Client: A metal-binding cysteine marks the site I am asking about, on peptide deformylase from the Microgenomates group. The binder is a nanobody.

Target: MKKIITVPHKTLRTVATDLQKSSGSSFLMQELQNALRNSNPKGAGLALPQIDSSFRGFSVFLSAEENALDTTRPSSRKQDVQMKSFINPKIVDVPSEKTFGPDSEDPILEGCLSIPTIYGPVPRFAWLRLSYLDLNFTAHEETFYGFYARVIQHEYDHLEGILFTDYSLRLELPLYQLDNGKMNSIPLDIVKTW

Starting nanobody: DVQLVESGGGLVQAGGSLGLSCAASGTIVRNAIAGWYRQAPGKQREMVATSQSETTIYYADSAKGRFTISRDNAKNTVYLQMNSLKPEDTAVYYCNYVKVITDFFLSLYWGQGTQVTVSS

Consultant: Every structure and outcome here is a computed prediction, and none is an experimental measurement. Numbering is sequential along each chain, with no antibody scheme. The nanobody's CDR3 lies against that cysteine, C112. Substituted residues are always the binder's, and the partners they touch are the target's.

Client: Round 1 is D103G/L108F. What do those residues touch?

Consultant: D103 rests on P41 and hydrogen-bonds to K42 and Y119, while L108 meets L109 and Y176. The variant ranks worse, so the start remains the parent sequence. Glycine loses P41, and F108 trades Y176 for M183, whose hydrogen bond with binder Y37 disappears. Either substitution could be responsible.

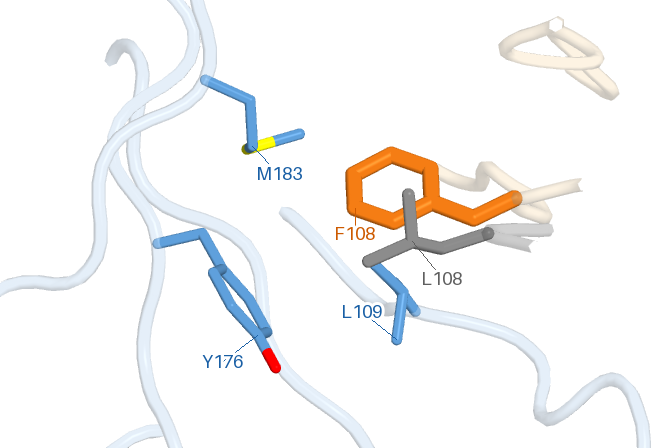
L108F near target L109, Y176 and M183, with the old side chain gray, the new one orange and target residues blue. Throughout, dashed lines are the polar contacts of just the one model drawn; the description keeps to bonds found in a majority of the models.

Client: What about V98I/L106I in round 2?

Consultant: V98 touches M183; L106 touches Y119 and pairs its backbone with L109. Predicted binding is improved, making this the parent sequence. Those contacts survive, while I98 adds L178 and I106 adds packing against L109, probably filling this hydrophobic surface more snugly.

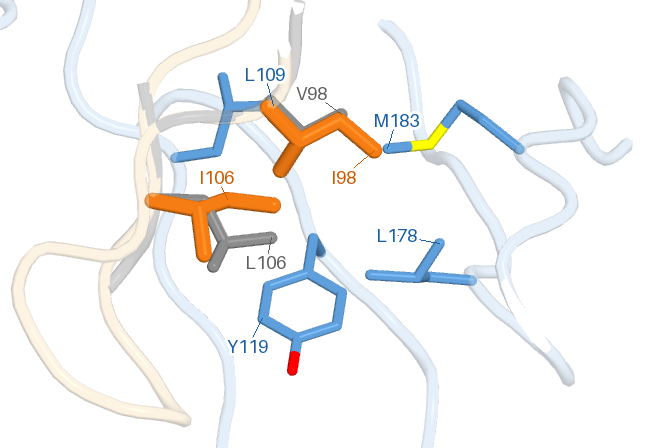
V98I and L106I with target L109, Y119, L178 and M183.

Client: Round 3 tries K99E/F104L.

Consultant: K99 lies against T71, and F104 spans P41 to G43 and G111 to C112 and L113. This ranks lower. E99 forms a salt bridge with R73, but L104 no longer reaches K42 or G43. The lost ring coverage may outweigh the new charge pair.

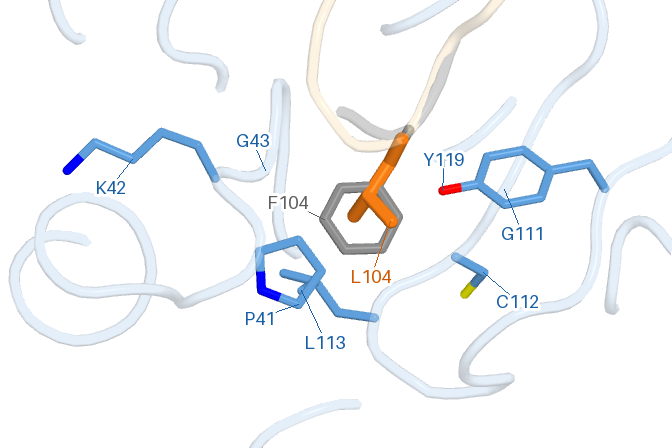
F104L among target P41, K42, G43 and C112.

Client: And Y58L/F105M in round 4?

Consultant: Y58, in CDR2, leans on N180. F105 occupies a pocket lined by A44, I108, E110, F147, R150 and V151. Predicted binding is reduced. L58 only grazes the target, and M105 keeps just I108, F147 and R150, suggesting that a flexible chain fills the pocket less well than a ring.

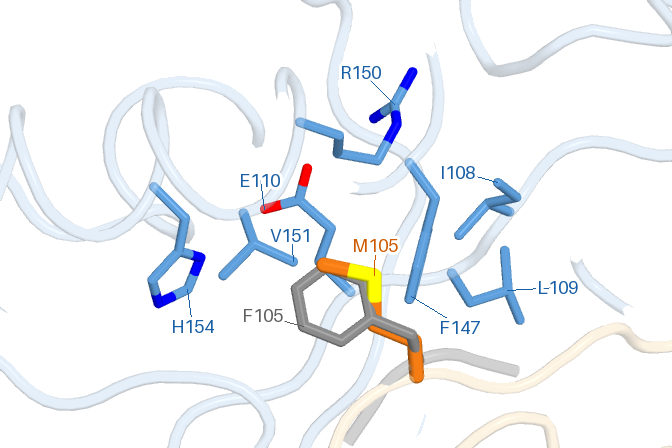
F105M with target I108, F147, R150 and V151.

Client: Round 5 is R30S/Y58K.

Consultant: R30, in CDR1, brushes T71, and Y58 contacts N180. Predicted binding is essentially unchanged, and the parent sequence stays. S30 has no stable partner and K58 hardly reaches N180, so neither original side chain seems essential.

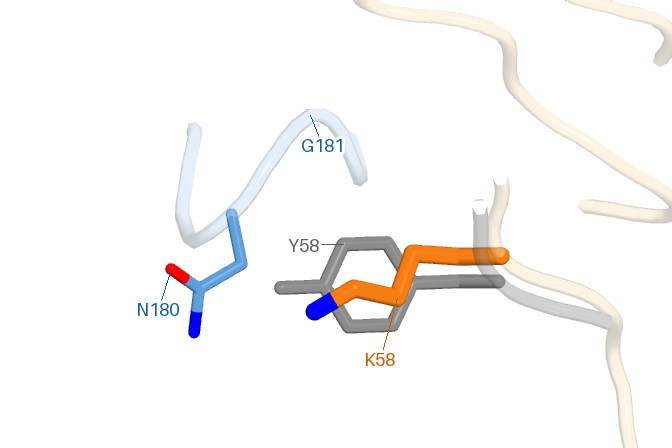
Y58K beside target N180 and G181.

Client: How does D103Y/I106M fare in round 6?

Consultant: D103 contacts P41 and Y119, and I106 sits against L109 and Y119. The pair ranks worse. Y103 keeps the same partners. M106 retains its backbone bond but shifts its packing from L109 to L178, which binder I98 loses. Methionine may disturb that shared patch, though it is not tested alone.

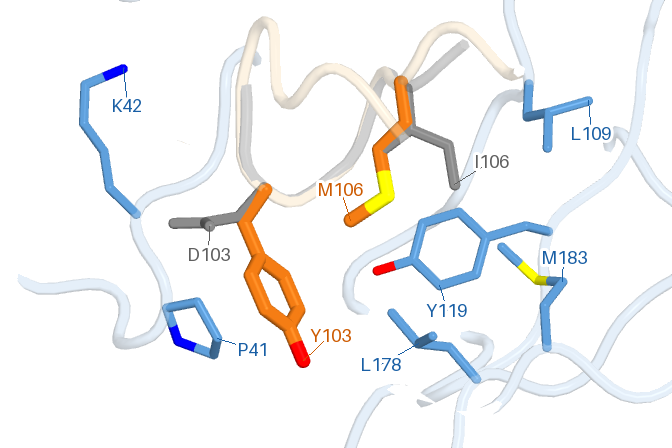
D103Y and I106M with target P41, L109, Y119 and L178.

Client: Round 7 is I98F/I106M.

Consultant: I98 covers L178 and M183, and I106 covers L109 and Y119. These substitutions are expected to reduce affinity. F98 leaves L178 and gains L109 and Y176, while the M106 side chain exchanges L109 for M183. Binder Y37 and T50 lose packing, perhaps because the longer side chains crowd the patch.

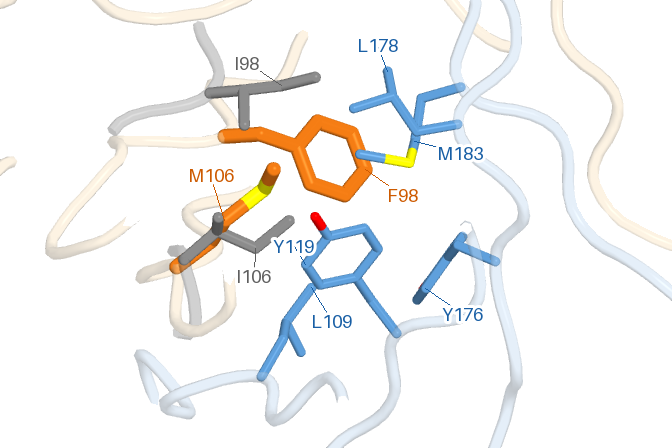
I98F and I106M with target L109, Y176, L178 and M183.

Client: What happens with Y58N/F105R in round 8?

Consultant: Y58 touches N180, and F105 fills the pocket beside F147. The design ranks far lower, and its placement is too uncertain to read contacts from. A likely cause is the positive charge aimed at a largely hydrophobic pocket next to target R150.

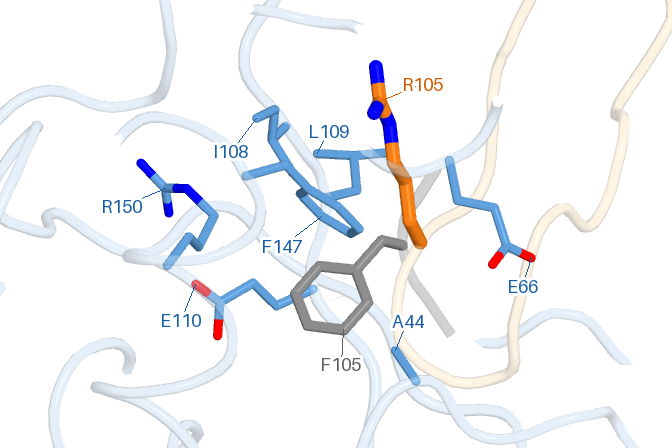
F105R with target I108, E110, F147 and R150.

Client: Round 9 combines V29T/T50A/I101Q/F105I.

Consultant: V29 meets T71, T50 meets G181, and I101 touches L69 while sharing I108 and F147 with F105. Predicted binding is greatly reduced, with no reliable arrangement of the complex. Weaker hydrophobic packing at binder 101 and 105 is plausible, but the substitutions cannot be separated.

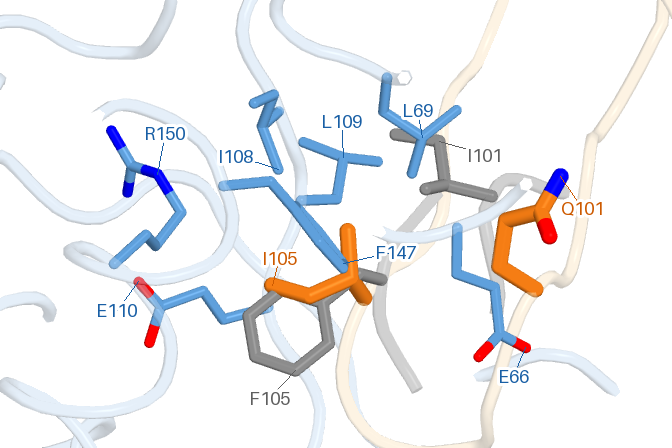
I101Q and F105I with target L69, I108 and F147.

Client: Round 10 combines I28D/N31Y/Y58N/S107R.

Consultant: I28 skims T72, N31 has no lasting contact, Y58 touches N180, and S107 grazes D106 through I108. This ranks better and becomes the parent sequence. Y31 lies across T72, R73 and P74, N58 hydrogen-bonds to the N180 backbone, and R107 rests on D106; D28 stays free. The gain plausibly comes from engaging underused positions.

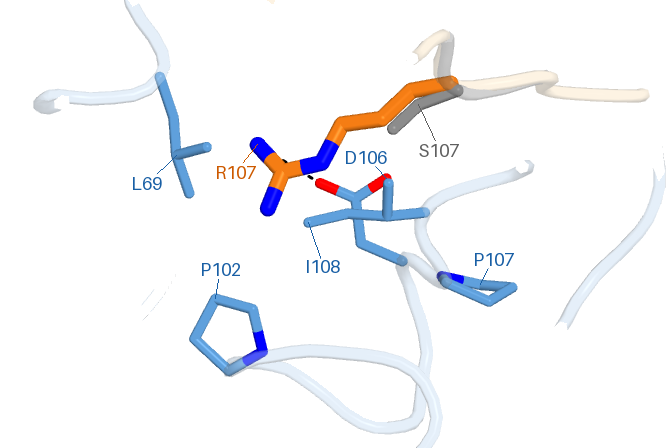
S107R beside target D106, P107 and I108.

Client: What of Y31D/K99E in round 11?

Consultant: Y31 and K99 together cover the target loop from T71 to P74. The variant ranks lower. D31 forms a salt bridge with R77, and E99 with R73, but the earlier packing goes. Exposed charge pairs compete with water and may not repay that loss.

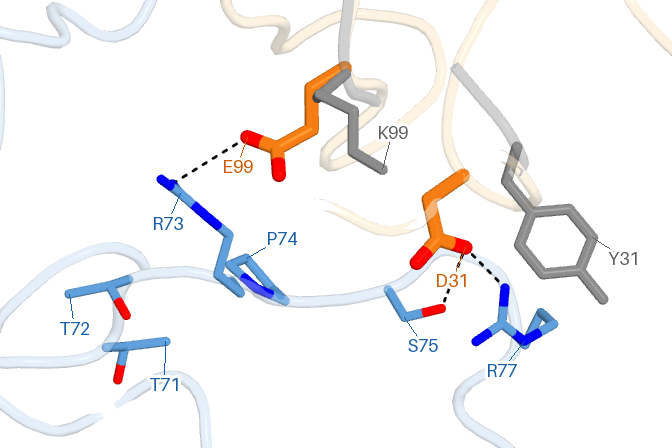
Y31D and K99E with target T71, R73, P74 and R77.

Client: Round 12 is D103Y/F105L.

Consultant: D103 contacts P41, S75 and Y119, and F105 now also reaches H154 in its pocket. Predicted binding is sharply reduced. Y103 gains K42 and loses S75, while L105 holds only I108 and F147. An underfilled pocket is the likely problem.

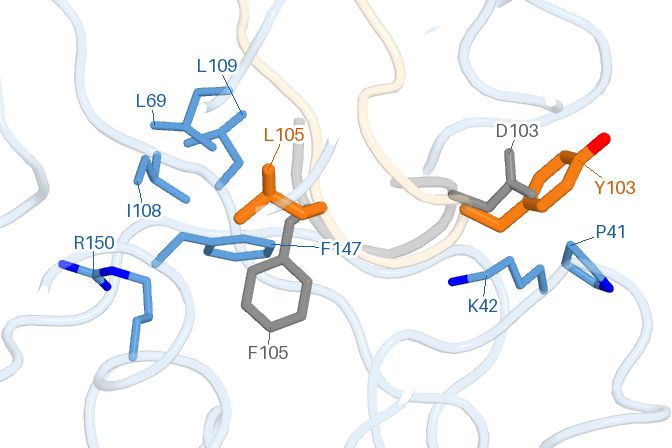
D103Y and F105L with target P41, K42, I108 and F147.

Client: And Q52E/D103G/F105L/L108D in round 13?

Consultant: Q52 brushes N180 and G181, D103 and F105 sit as just described, and L108 covers L109, Y176 and M183. This ranks far worse, and the nanobody shifts. E52 gains a hydrogen bond to G181, but G103 loses P41 and Y119, L105 keeps only I108 and F147, and D108 disengages. Lost hydrophobic packing probably dominates.

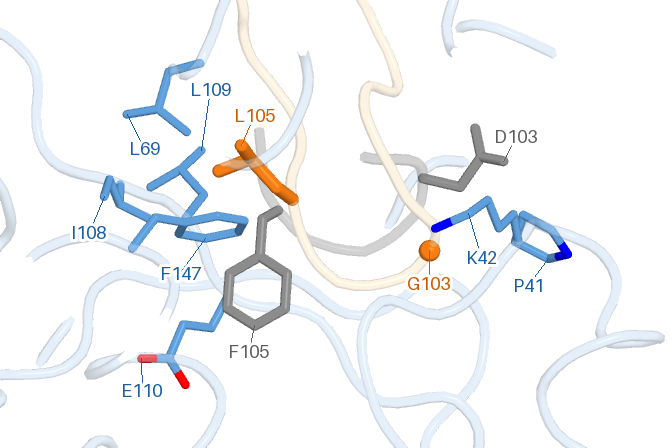
D103G and F105L with target P41, K42, I108 and F147.

Client: Round 14 tries V100F/R107Y.

Consultant: V100 only skirts D70 and T71, and R107 touches D106. The pair is expected to enhance affinity and is carried into the parent sequence. F100 reaches L178, which binder I98 gives up, and Y107 spreads over T71, D106, P107 and I108. Binder K99 and I101 also gain hydrogen bonds. The rings seem to cover surface that their predecessors miss.

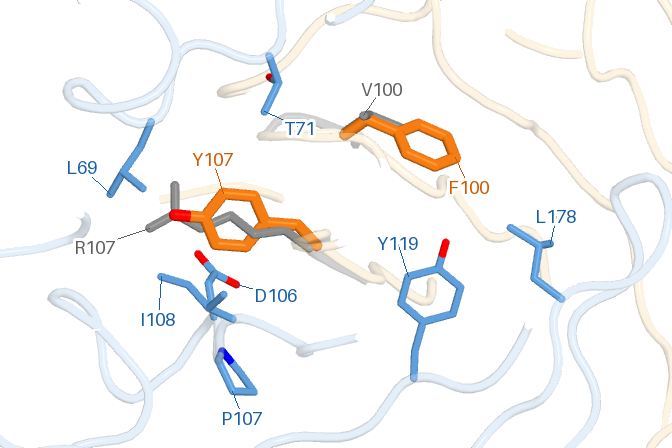
V100F and R107Y with target T71, D106, P107, I108 and L178.

Client: How about F100I/F105P in round 15?

Consultant: F100 rests on L178, and F105 sits in its pocket. The result ranks far lower, with no dependable binding geometry. Proline removes the aromatic ring and may also distort the backbone between binder F104 and I106, both of which hydrogen-bond to the target.

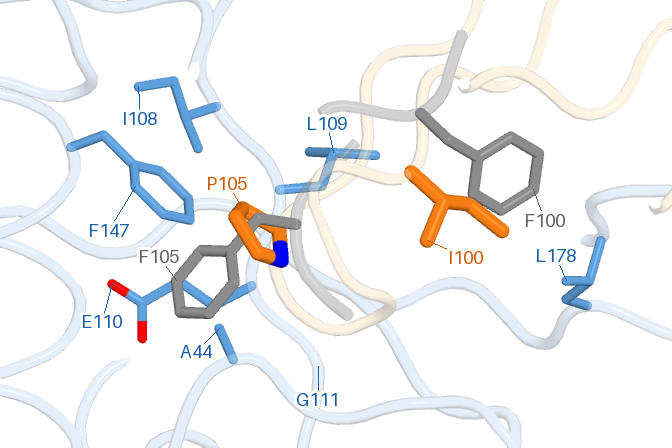
F100I and F105P with target I108, F147 and L178.

Client: Round 16 is Y31N/K99E/F104L/Y107R.

Consultant: Y31 and K99 hold T71 through P74, F104 spans the P41 and C112 loops, and Y107 covers T71 and D106 through I108. Predicted binding is reduced. N31 and E99 lose steady contact, L104 again misses K42 and G43, and R107 keeps I108 with a hydrogen bond to D106. Several packing losses probably add up.

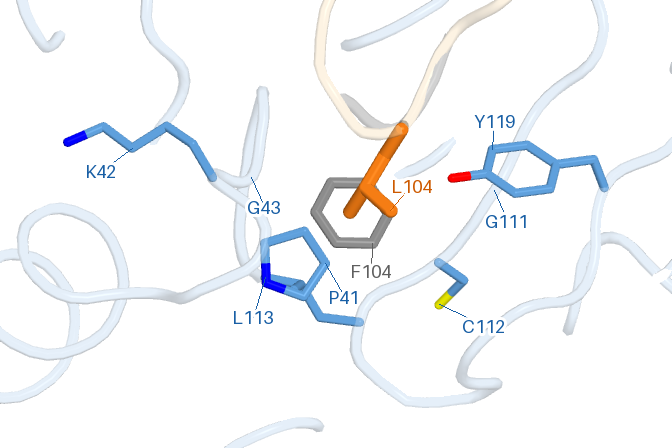
F104L with target K42, G43, C112 and L113.

Client: What does D103V/F105L do in round 17?

Consultant: D103 contacts P41 and Y119, and F105 extends to V151 and H154. This ranks far worse. V103 preserves its position's contacts, whereas L105 loses A44, V151 and H154, and binder Y31 leaves its target loop. That again suggests leucine is too small for the pocket.

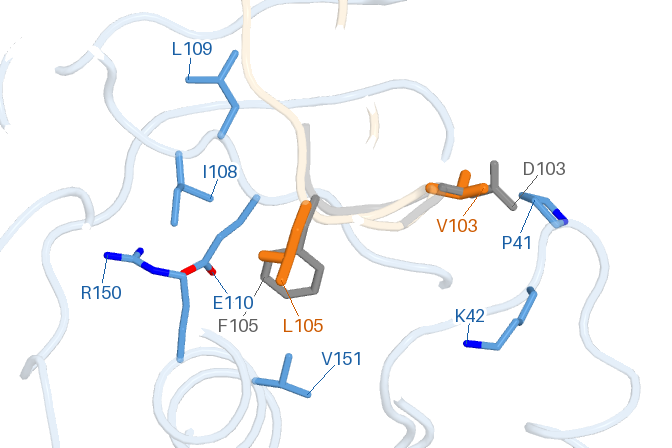
D103V and F105L with target P41, I108, R150 and V151.

Client: Round 18 combines F100Y/I101L/T102E/F104M.

Consultant: F100 touches L178; I101 contacts E66, L69, K78, I108 and F147; T102 meets A44, E66 and F147; and F104 spans its loops. Predicted binding is greatly reduced. Y100 keeps L178, and E102 trades E66 for a salt bridge with K78. L101 retains only I108 and F147, and M104 loses K42 and G43, so poorer shape matching may be the cause.

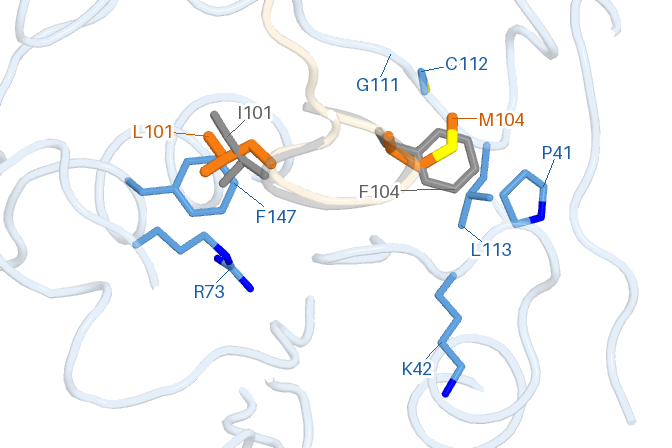
I101L and F104M with target P41, K42, C112 and F147.

Client: Which design ranks highest overall?

Consultant: The one from round 14, which ranks far better than the start and carries I28D/N31Y/Y58N/V98I/V100F/L106I/S107Y.

Final nanobody: DVQLVESGGGLVQAGGSLGLSCAASGTDVRYAIAGWYRQAPGKQREMVATSQSETTINYADSAKGRFTISRDNAKNTVYLQMNSLKPEDTAVYYCNYIKFITDFFIYLYWGQGTQVTVSS

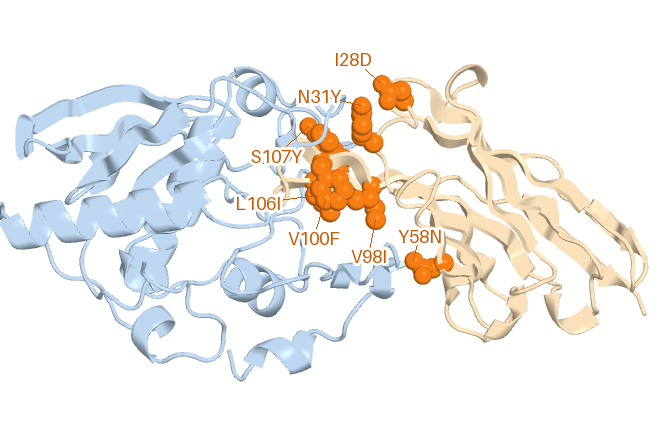
The whole final complex, with the target pale blue, the binder pale orange and side chains that differ from the start as orange spheres.

Client: So what does this target want from a binder?

Consultant: The predictions favor a closely fitted, hydrophobic CDR3. Binder F105 fills the pocket around target F147, F104 covers the P41 and C112 loops, and the backbones of binder 104 and 106 bond to target G111 and L109. Around that core, they favor isoleucine at binder 98, 101 and 106, aromatic rings at 31, 100 and 107, and keeping K99, D103 and L108. Binder 30 and 58 appear more tolerant.

They disfavor smaller, flexible or charged replacements for F105, losing the ring at 104, methionine at 106, and exchanging packing for surface salt bridges. Because every round changes several residues, each single-position preference remains an inference.